Researcher: The target is a YolD-like family protein from Chengkuizengella sediminis: MILPEHKERINDYQYERDRKTKPVLAEEEVNVISQQLSDSILSESEITVELFRAFGQNAFKTGTVIKIDTQLSQIRLEHEDEYEWIKFDDIVGVS

The starting binder is: LAEIIREIRSYERQLRAYARRLQRLENANNANLRALRKKGLSGAKYNKIMRKIEFNHLTASVKVLLKAKNVRFKLRERQEELARALAAQ

The two are predicted to dock like this:
């Protein structure tokens, strides 16, 4: 196989071009997500939150919402003895 | 360039409006809870109504926050577009 000497520095540009753009949530998605987060905190039920990742696949985190902080725009998701804060900006789905 | 700047200013206004809406929702929730306490209901009946009030408040508040998130994404995108346009001059 003959590869031309015109090999470019495409890996650096591919990295930036592979950056995903955050989706704009439709009105129905906003309604469903808001209800499911509220249900989780009030019913102490587990949910799975889909989190946007600029590169690679989105992350999925399972737990119970134990707090919704409307001032800092984040939720506290707890699973077993561990917890994490998740920003609304990263949330693209709940199941 | 001027259209990009106008859109940025429009998004900034929308975010301030969402912040005011969140404050109004909190104020309404507090008023609803005060009205509930004045009824003197029993513990079980009080808790049932209180949970309904809190569910409605949380759902409405999170909905506004998610809508504001959509606007923040659009604002960021237009700010980056402006920066690219200025760098090309």
């Amino acid at each position: 196989m003959i590869l031309p000497e015109h090999k470019e520095r495409i890996n650096d540009y591919q990295y930036e071009r592979d950056r995903k753009t955050k989706p704009v949530l439709a009105e129905e998605e906003v309604n469903v997500i808001s209800q499911q987060l509220s249900d989780s905190i009030l019913s102490e039920s587990e949910i799975t939150v889909e989190l946007f990742r600029a590169f690679g696949q989105n992350a999925f985190k399972t737990g119970t919402v134990i707090k919704i902080d409307t001032q800092l725009s984040q939720i506290r998701l707890e699973h077993e003895d561990e917890y994490e804060w998740i920003k609304f900006d990263d949330i693209v789905g709940v199941s | 360039l001027a259209e990009i700047i106008r859109e940025i200013r429009s998004y900034e206004r929308q975010l301030r409006a969402y912040a005011r809406r969140l404050q109004r929702l909190e104020n309404a929730n507090n008023a609803n809870l005060r009205a509930l306490r004045k009824k003197g209901l029993s513990g079980a009946k009080y808790n049932k109504i209180m949970r309904k009030i809190e569910f409605n408040h949380l759902t409405a508040s999170v909905k506004v926050l998610l809508k504001a998130k959509n606007v923040r994404f659009k604002l960021r995108e237009r700010q980056e577009e402006l920066a690219r346009a200025l760098a090309a001059q």

How does it sit?

Modeller: Its second helix lies along a target helix and the neighbouring strands and loops. Binder Phe55 and Leu58 cover target Leu42, while binder Val62, Leu65 and Leu66 gather around target Phe88. Binder Thr59 hydrogen bonds to target Ser38, and binder Lys69 and Asn70 to the target's backbone. All the structures and binding effects here are computed, not measured, however plausible they seem.

Researcher: What does alanine in place of Phe73 do to binding?

Modeller: Predicted binding is unaltered, so the start remains the running best. The ring lay against target Lys22 and Asp89, whereas alanine makes no lasting contact. A few contacts elsewhere also lapse, including binder Lys69's hydrogen bond to the target's Phe88 backbone. The ring appears dispensable.

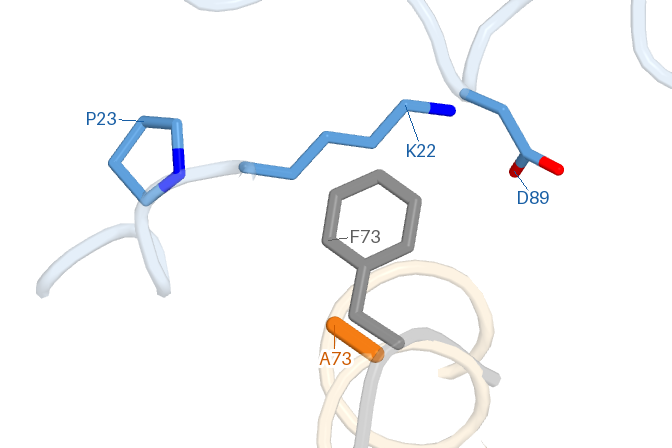
Alanine in place of Phe73 near target Lys22, Pro23 and Asp89, with the old side chain gray, the new one orange and target residues blue. Here and below, any dashes link polar atoms that lie close in one sampled model; only those that persist from model to model count as bonds in the text.

Researcher: Glutamine in place of Thr59, tryptophan in place of Leu65 and aspartate in place of Phe73: gain, loss or neutral?

Modeller: A predicted loss, and the variant cannot be placed reliably. Thr59 bonded to target Ser38, and Leu65 fitted against target Thr70 and Phe88. Larger residues might crowd those sites, and aspartate might repel target Asp89, but their effects cannot be separated.

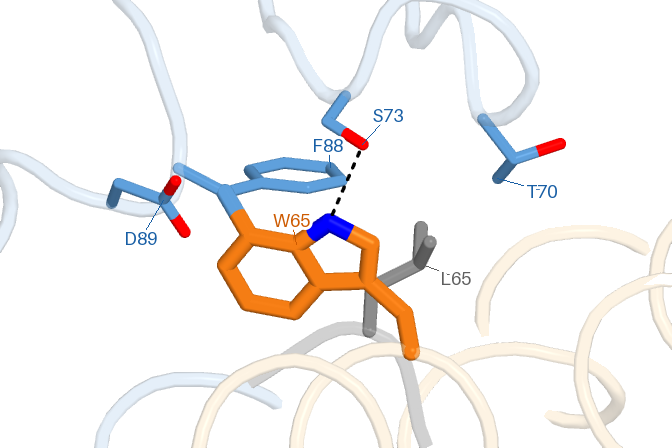
Tryptophan in place of Leu65, with target Thr70, Ser73, Phe88 and Asp89.

Researcher: With threonine in place of Lys63, how does the binder compare with the running best?

Modeller: It is expected to bind comparably, and is not kept. Lysine touched target Val30 and hydrogen bonded to Asn31. Threonine still meets Val30 but bonds to target Ser34, apparently an even exchange of polar partners.

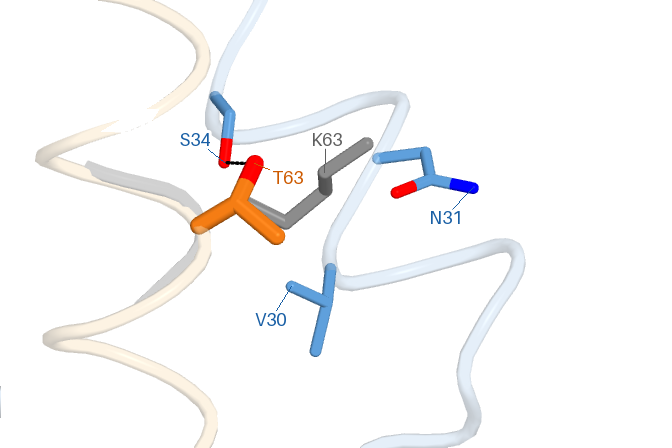
Threonine in place of Lys63, with target Val30, Asn31 and Ser34.

Researcher: Does binding improve with histidine in place of Arg51, alanine in place of Leu58 and phenylalanine in place of Leu65?

Modeller: No, predicted binding declines, and the placement becomes uncertain. Arg51 only grazed target Leu42, while Leu58 rested on it. Alanine could leave a gap there, or a rigid ring at 65 could fit poorly against target Thr70 and Phe88.

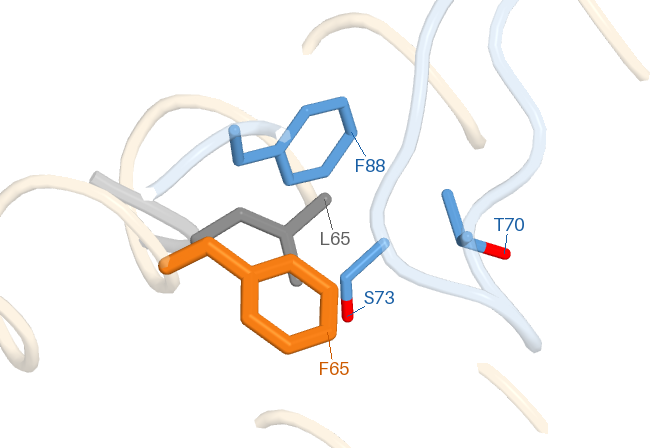
Phenylalanine in place of Leu65, with target Thr70, Ser73 and Phe88.

Researcher: Would leucine in place of Arg51, methionine in place of Leu65 and methionine in place of Lys67 hurt binding?

Modeller: Yes, they are predicted to hurt, leaving no dependable binding arrangement. Methionine cannot reproduce Lys67's salt bridge with target Glu27. This is also another setback involving a longer or bulkier residue at 65, which hints at limited room, though other edits accompany it each time.

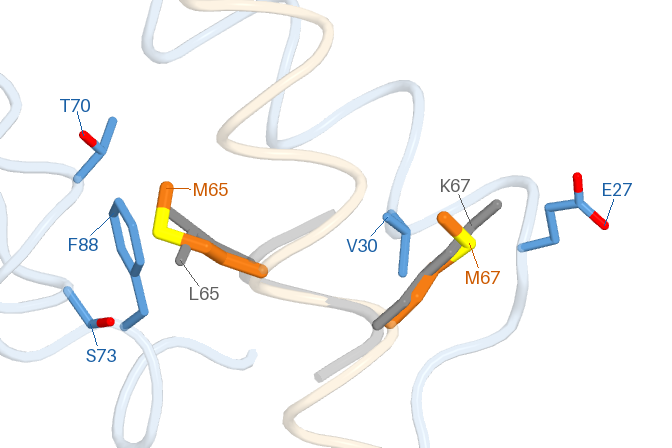
Methionine in place of both Leu65 and Lys67, with target Glu27, Val30, Thr70 and Phe88.

Researcher: What is the effect of aspartate in place of Phe55, glutamate in place of Asn70 and histidine in place of Arg72?

Modeller: Reduced binding is predicted, with the binder's position unresolved. Phe55 covered target Ser38, Asp39 and Leu42, Asn70 bonded to the backbone of target Leu25, and Arg72 paired with target Asp89. Any of the edits could matter, and shifting the binder's charge toward negative plausibly suits this acidic surface badly.

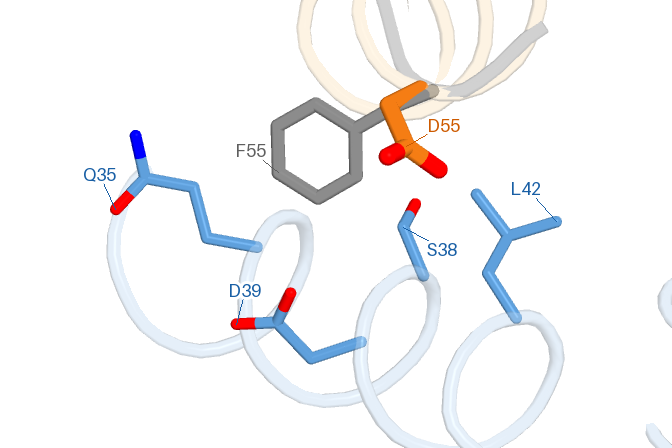
Aspartate in place of Phe55, laid onto the earlier design's pose, with target Ser38, Asp39 and Leu42.

Researcher: Is arginine in place of Lys74 a gain, a loss or neutral?

Modeller: Neutral in the predictions, so lysine stays. Both long, positive side chains lean on target Val24. Binder Leu58 also picks up target Ile68, without evident benefit.

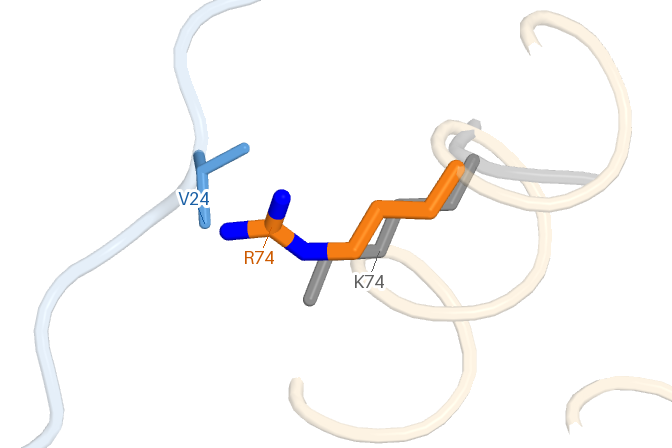
Arginine in place of Lys74, with target Val24.

Researcher: How does arginine in place of Lys63 compare with the running best?

Modeller: Modelled binding is similar, and lysine again stays. Arginine lies along target Val30, Asn31 and Ser34 but lacks lysine's hydrogen bond to Asn31. That bond seems replaceable.

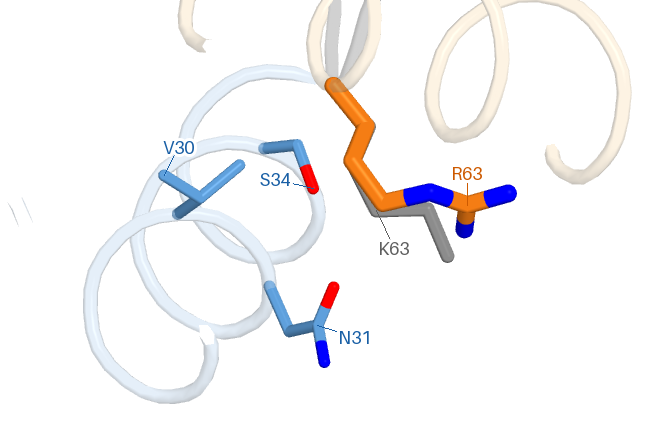
Arginine in place of Lys63, with target Val30, Asn31 and Ser34.

Researcher: Do valine in place of Leu65, lysine in place of Arg72 and glutamate in place of Lys74 improve binding?

Modeller: No, predicted binding is on a par, and the start still stands. Valine keeps leucine's contacts with target Thr70 and Phe88, suggesting that a compact branched residue suffices. Lys72 only brushes target Asp89 and Ser73, and Glu74 hardly reaches target Val24, so the salt bridge at 72 looks optional. Elsewhere, binder Leu58 gains target Ile68 and binder Phe55 loses target Asp39.

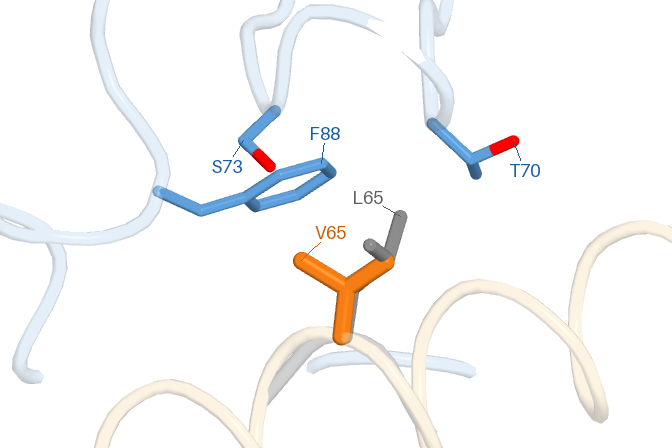
Valine in place of Leu65, with target Thr70, Ser73 and Phe88.

Researcher: Would phenylalanine in place of Lys63 hurt?

Modeller: Yes, it is predicted to, and no trustworthy placement emerges. Lysine, threonine and arginine can all offer polar groups near target Asn31 and Ser34. A rigid, nonpolar ring cannot, which may explain the difference.

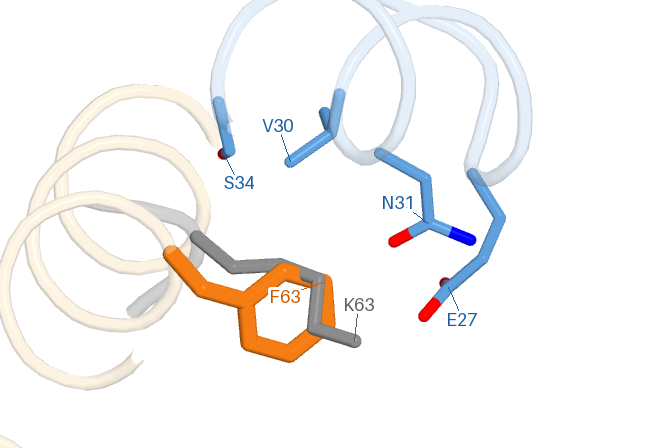
Phenylalanine in place of Lys63, with target Glu27, Val30, Asn31 and Ser34.

Researcher: What happens to binding with tyrosine in place of Leu58 and asparagine in place of Lys67?

Modeller: Predicted binding is enhanced, and this becomes the running best. Leucine touched target Leu42, while tyrosine spans Ser38, Ile41, Leu42 and Ile68. Asn67 gives up the salt bridge to target Glu27 and merely skims Val30, and binder Thr59 loses contact with target Ser34 and Gln35. Fuller coverage of a hydrophobic patch is a likely explanation, though neither edit appears alone.

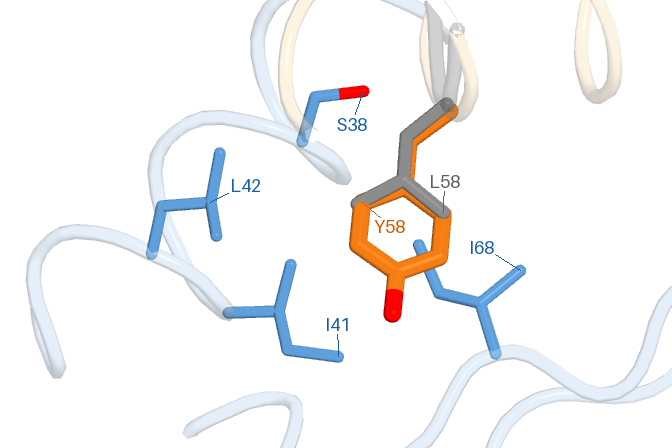
Tyrosine in place of Leu58, with target Ser38, Ile41, Leu42 and Ile68.

Researcher: How would you label aspartate in place of Leu66 with leucine in place of Phe73?

Modeller: A large predicted loss, with no reliable fit to the target. Leu66 nestled against target Val30 and Ile33, and Phe73 against target Lys22 and Val24. Burying a charge among hydrophobic side chains is costly, so I suspect the aspartate, especially as alanine was tolerated at 73. The pair leaves that unproven.

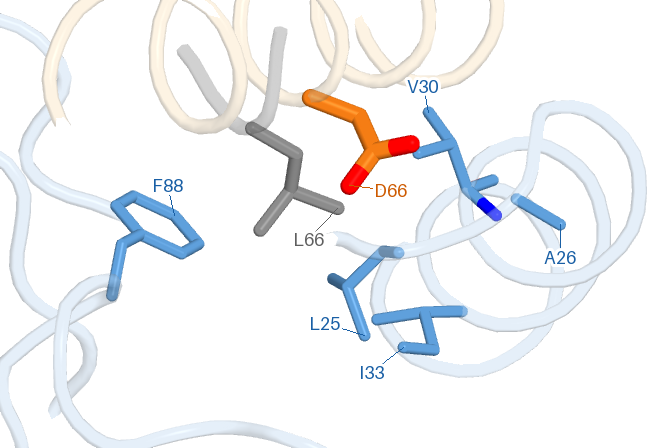
Aspartate in place of Leu66, laid onto the earlier design's pose, with target Leu25, Val30, Ile33 and Phe88.

Researcher: With arginine in place of Glu12, leucine in place of Glu54 and tyrosine in place of Phe73, how does the binder compare?

Modeller: It is predicted to bind better, and all three edits carry forward. Leu54 settles against target Leu42, which glutamate scarcely reached. Tyr73 keeps the contacts with target Lys22 and Val24, and position 12 has no stable target contact either way. Extra hydrophobic contact could help, as could a less negative binder, but the credit cannot be divided.

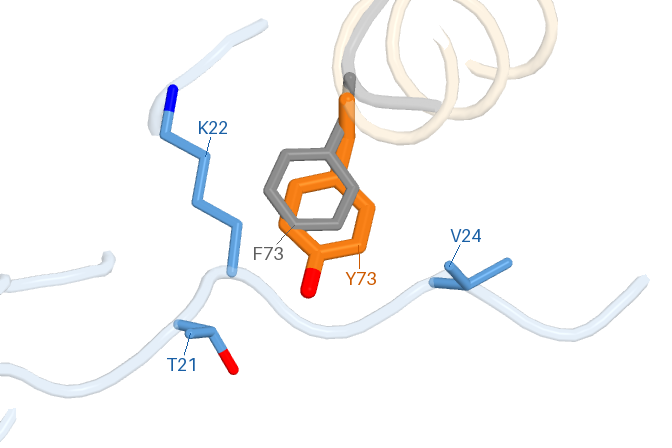
Tyrosine in place of Phe73, with target Thr21, Lys22 and Val24.

Researcher: Does histidine in place of Tyr73 improve on that running best?

Modeller: No, computed binding declines. Histidine loses tyrosine's hold on target Lys22 and Val24, and the binder sits differently. A polar ring may suit this spot poorly, but lost contact is an incomplete explanation, since alanine lost its contacts harmlessly in the starting design.

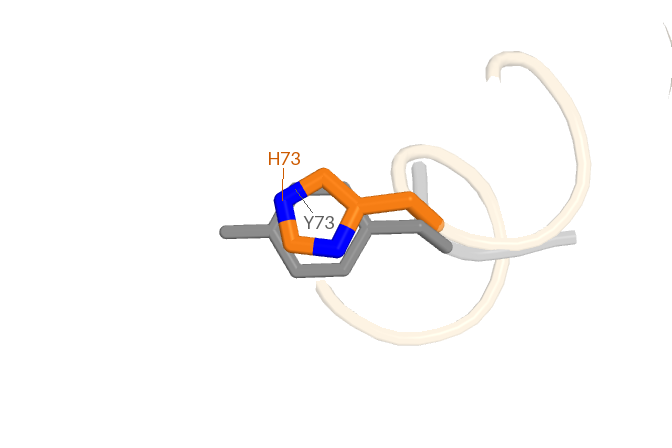
Histidine in place of Tyr73, with the old binder laid onto the new pose and no target residue close enough to draw.

Researcher: Would lysine in place of Arg51 hurt?

Modeller: No, it is predicted to help, and it joins the running best. Both residues are positive and only graze target Leu42, so the contacts do not explain the gain.

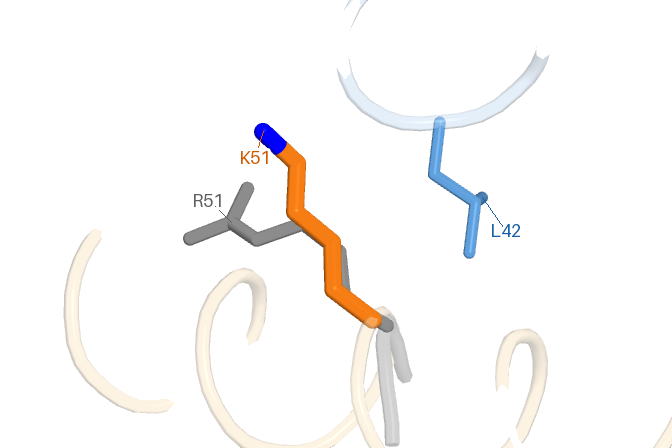
Lysine in place of Arg51, with target Leu42.

Researcher: What is the consequence of isoleucine in place of Tyr73?

Modeller: Enhanced predicted binding, making this the running best. In the preceding design, tyrosine touches target Thr21 and Lys22 and bonds to the Lys22 backbone. Isoleucine forgoes that bond and rests against Lys22 and Val24. Meanwhile, binder Lys69 trades contact with target Phe88 for a hydrogen bond to the Asp89 backbone. A compact hydrophobic residue may let this end seat better.

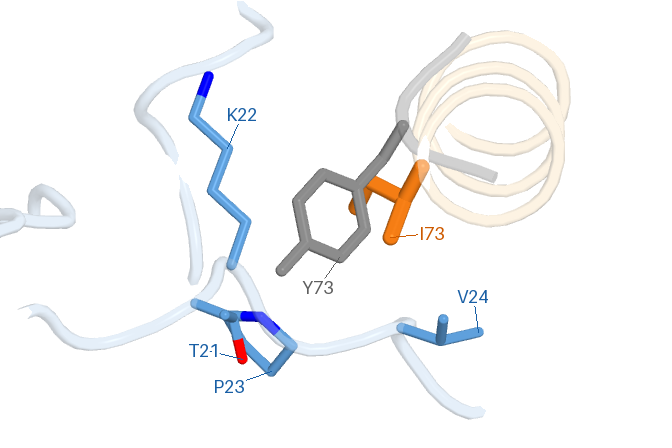
Isoleucine in place of Tyr73, with target Thr21, Lys22, Pro23 and Val24.

Researcher: And proline in place of Leu54: gain, loss or neutral?

Modeller: A large predicted loss. Proline still touches target Leu42, but it lacks the backbone hydrogen that a helix needs, so it probably strains the binding helix.

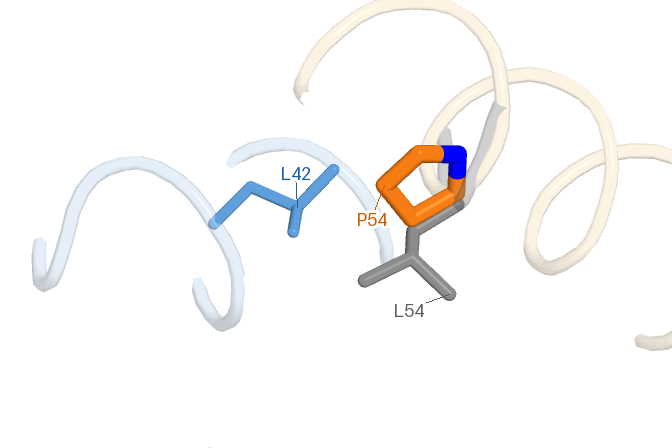
Proline in place of Leu54, with target Leu42.

Researcher: Which design is best overall?

Modeller: The one carrying Arg12, Lys51, Leu54, Tyr58, Asn67 and Ile73: LAEIIREIRSYRRQLRAYARRLQRLENANNANLRALRKKGLSGAKYNKIMKKILFNHYTASVKVLLNAKNVRIKLRERQEELARALAAQ

Its predicted binding is far better than the start's, and its interface is modelled with confidence. Leu22 and Glu26 on the binder's first helix also meet target Thr70.

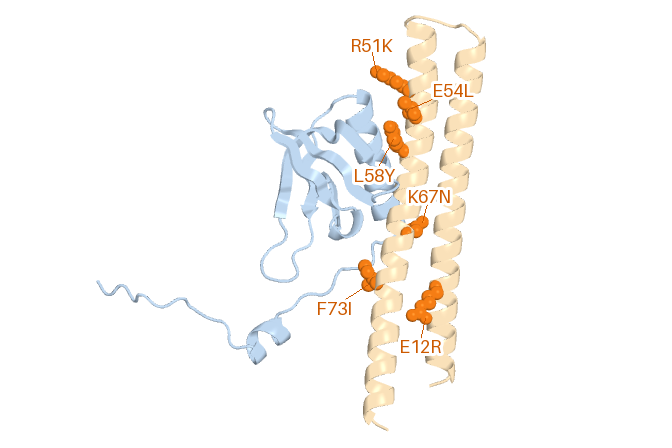
The final complex, with the target pale blue, the binder pale orange and side chains that differ from the start as orange spheres.

Researcher: So what does this target want?

Modeller: The predictions favor an unbroken helix with broad hydrophobic coverage. Binder Leu54, Phe55 and Tyr58 surround target Leu42, with the tyrosine reaching Ile41 and Ile68. Binder Val62 and a compact branched residue at 65 meet target Phe88, while binder Leu66 covers target Val30 and Ile33. Isoleucine is favored at 73, beside target Val24, and lysine over arginine at 51.

Binder Thr59, Lys69 and Asn70 supply hydrogen bonds, and 63 accepts lysine, arginine or threonine. The salt bridges from 67 and 72 appear expendable. The predictions argue against proline at 54, phenylalanine at 63 and histidine at 73. Less certainly, because those edits come in combinations, they also discourage aspartate at 55 or 66 and anything longer or bulkier than leucine at 65.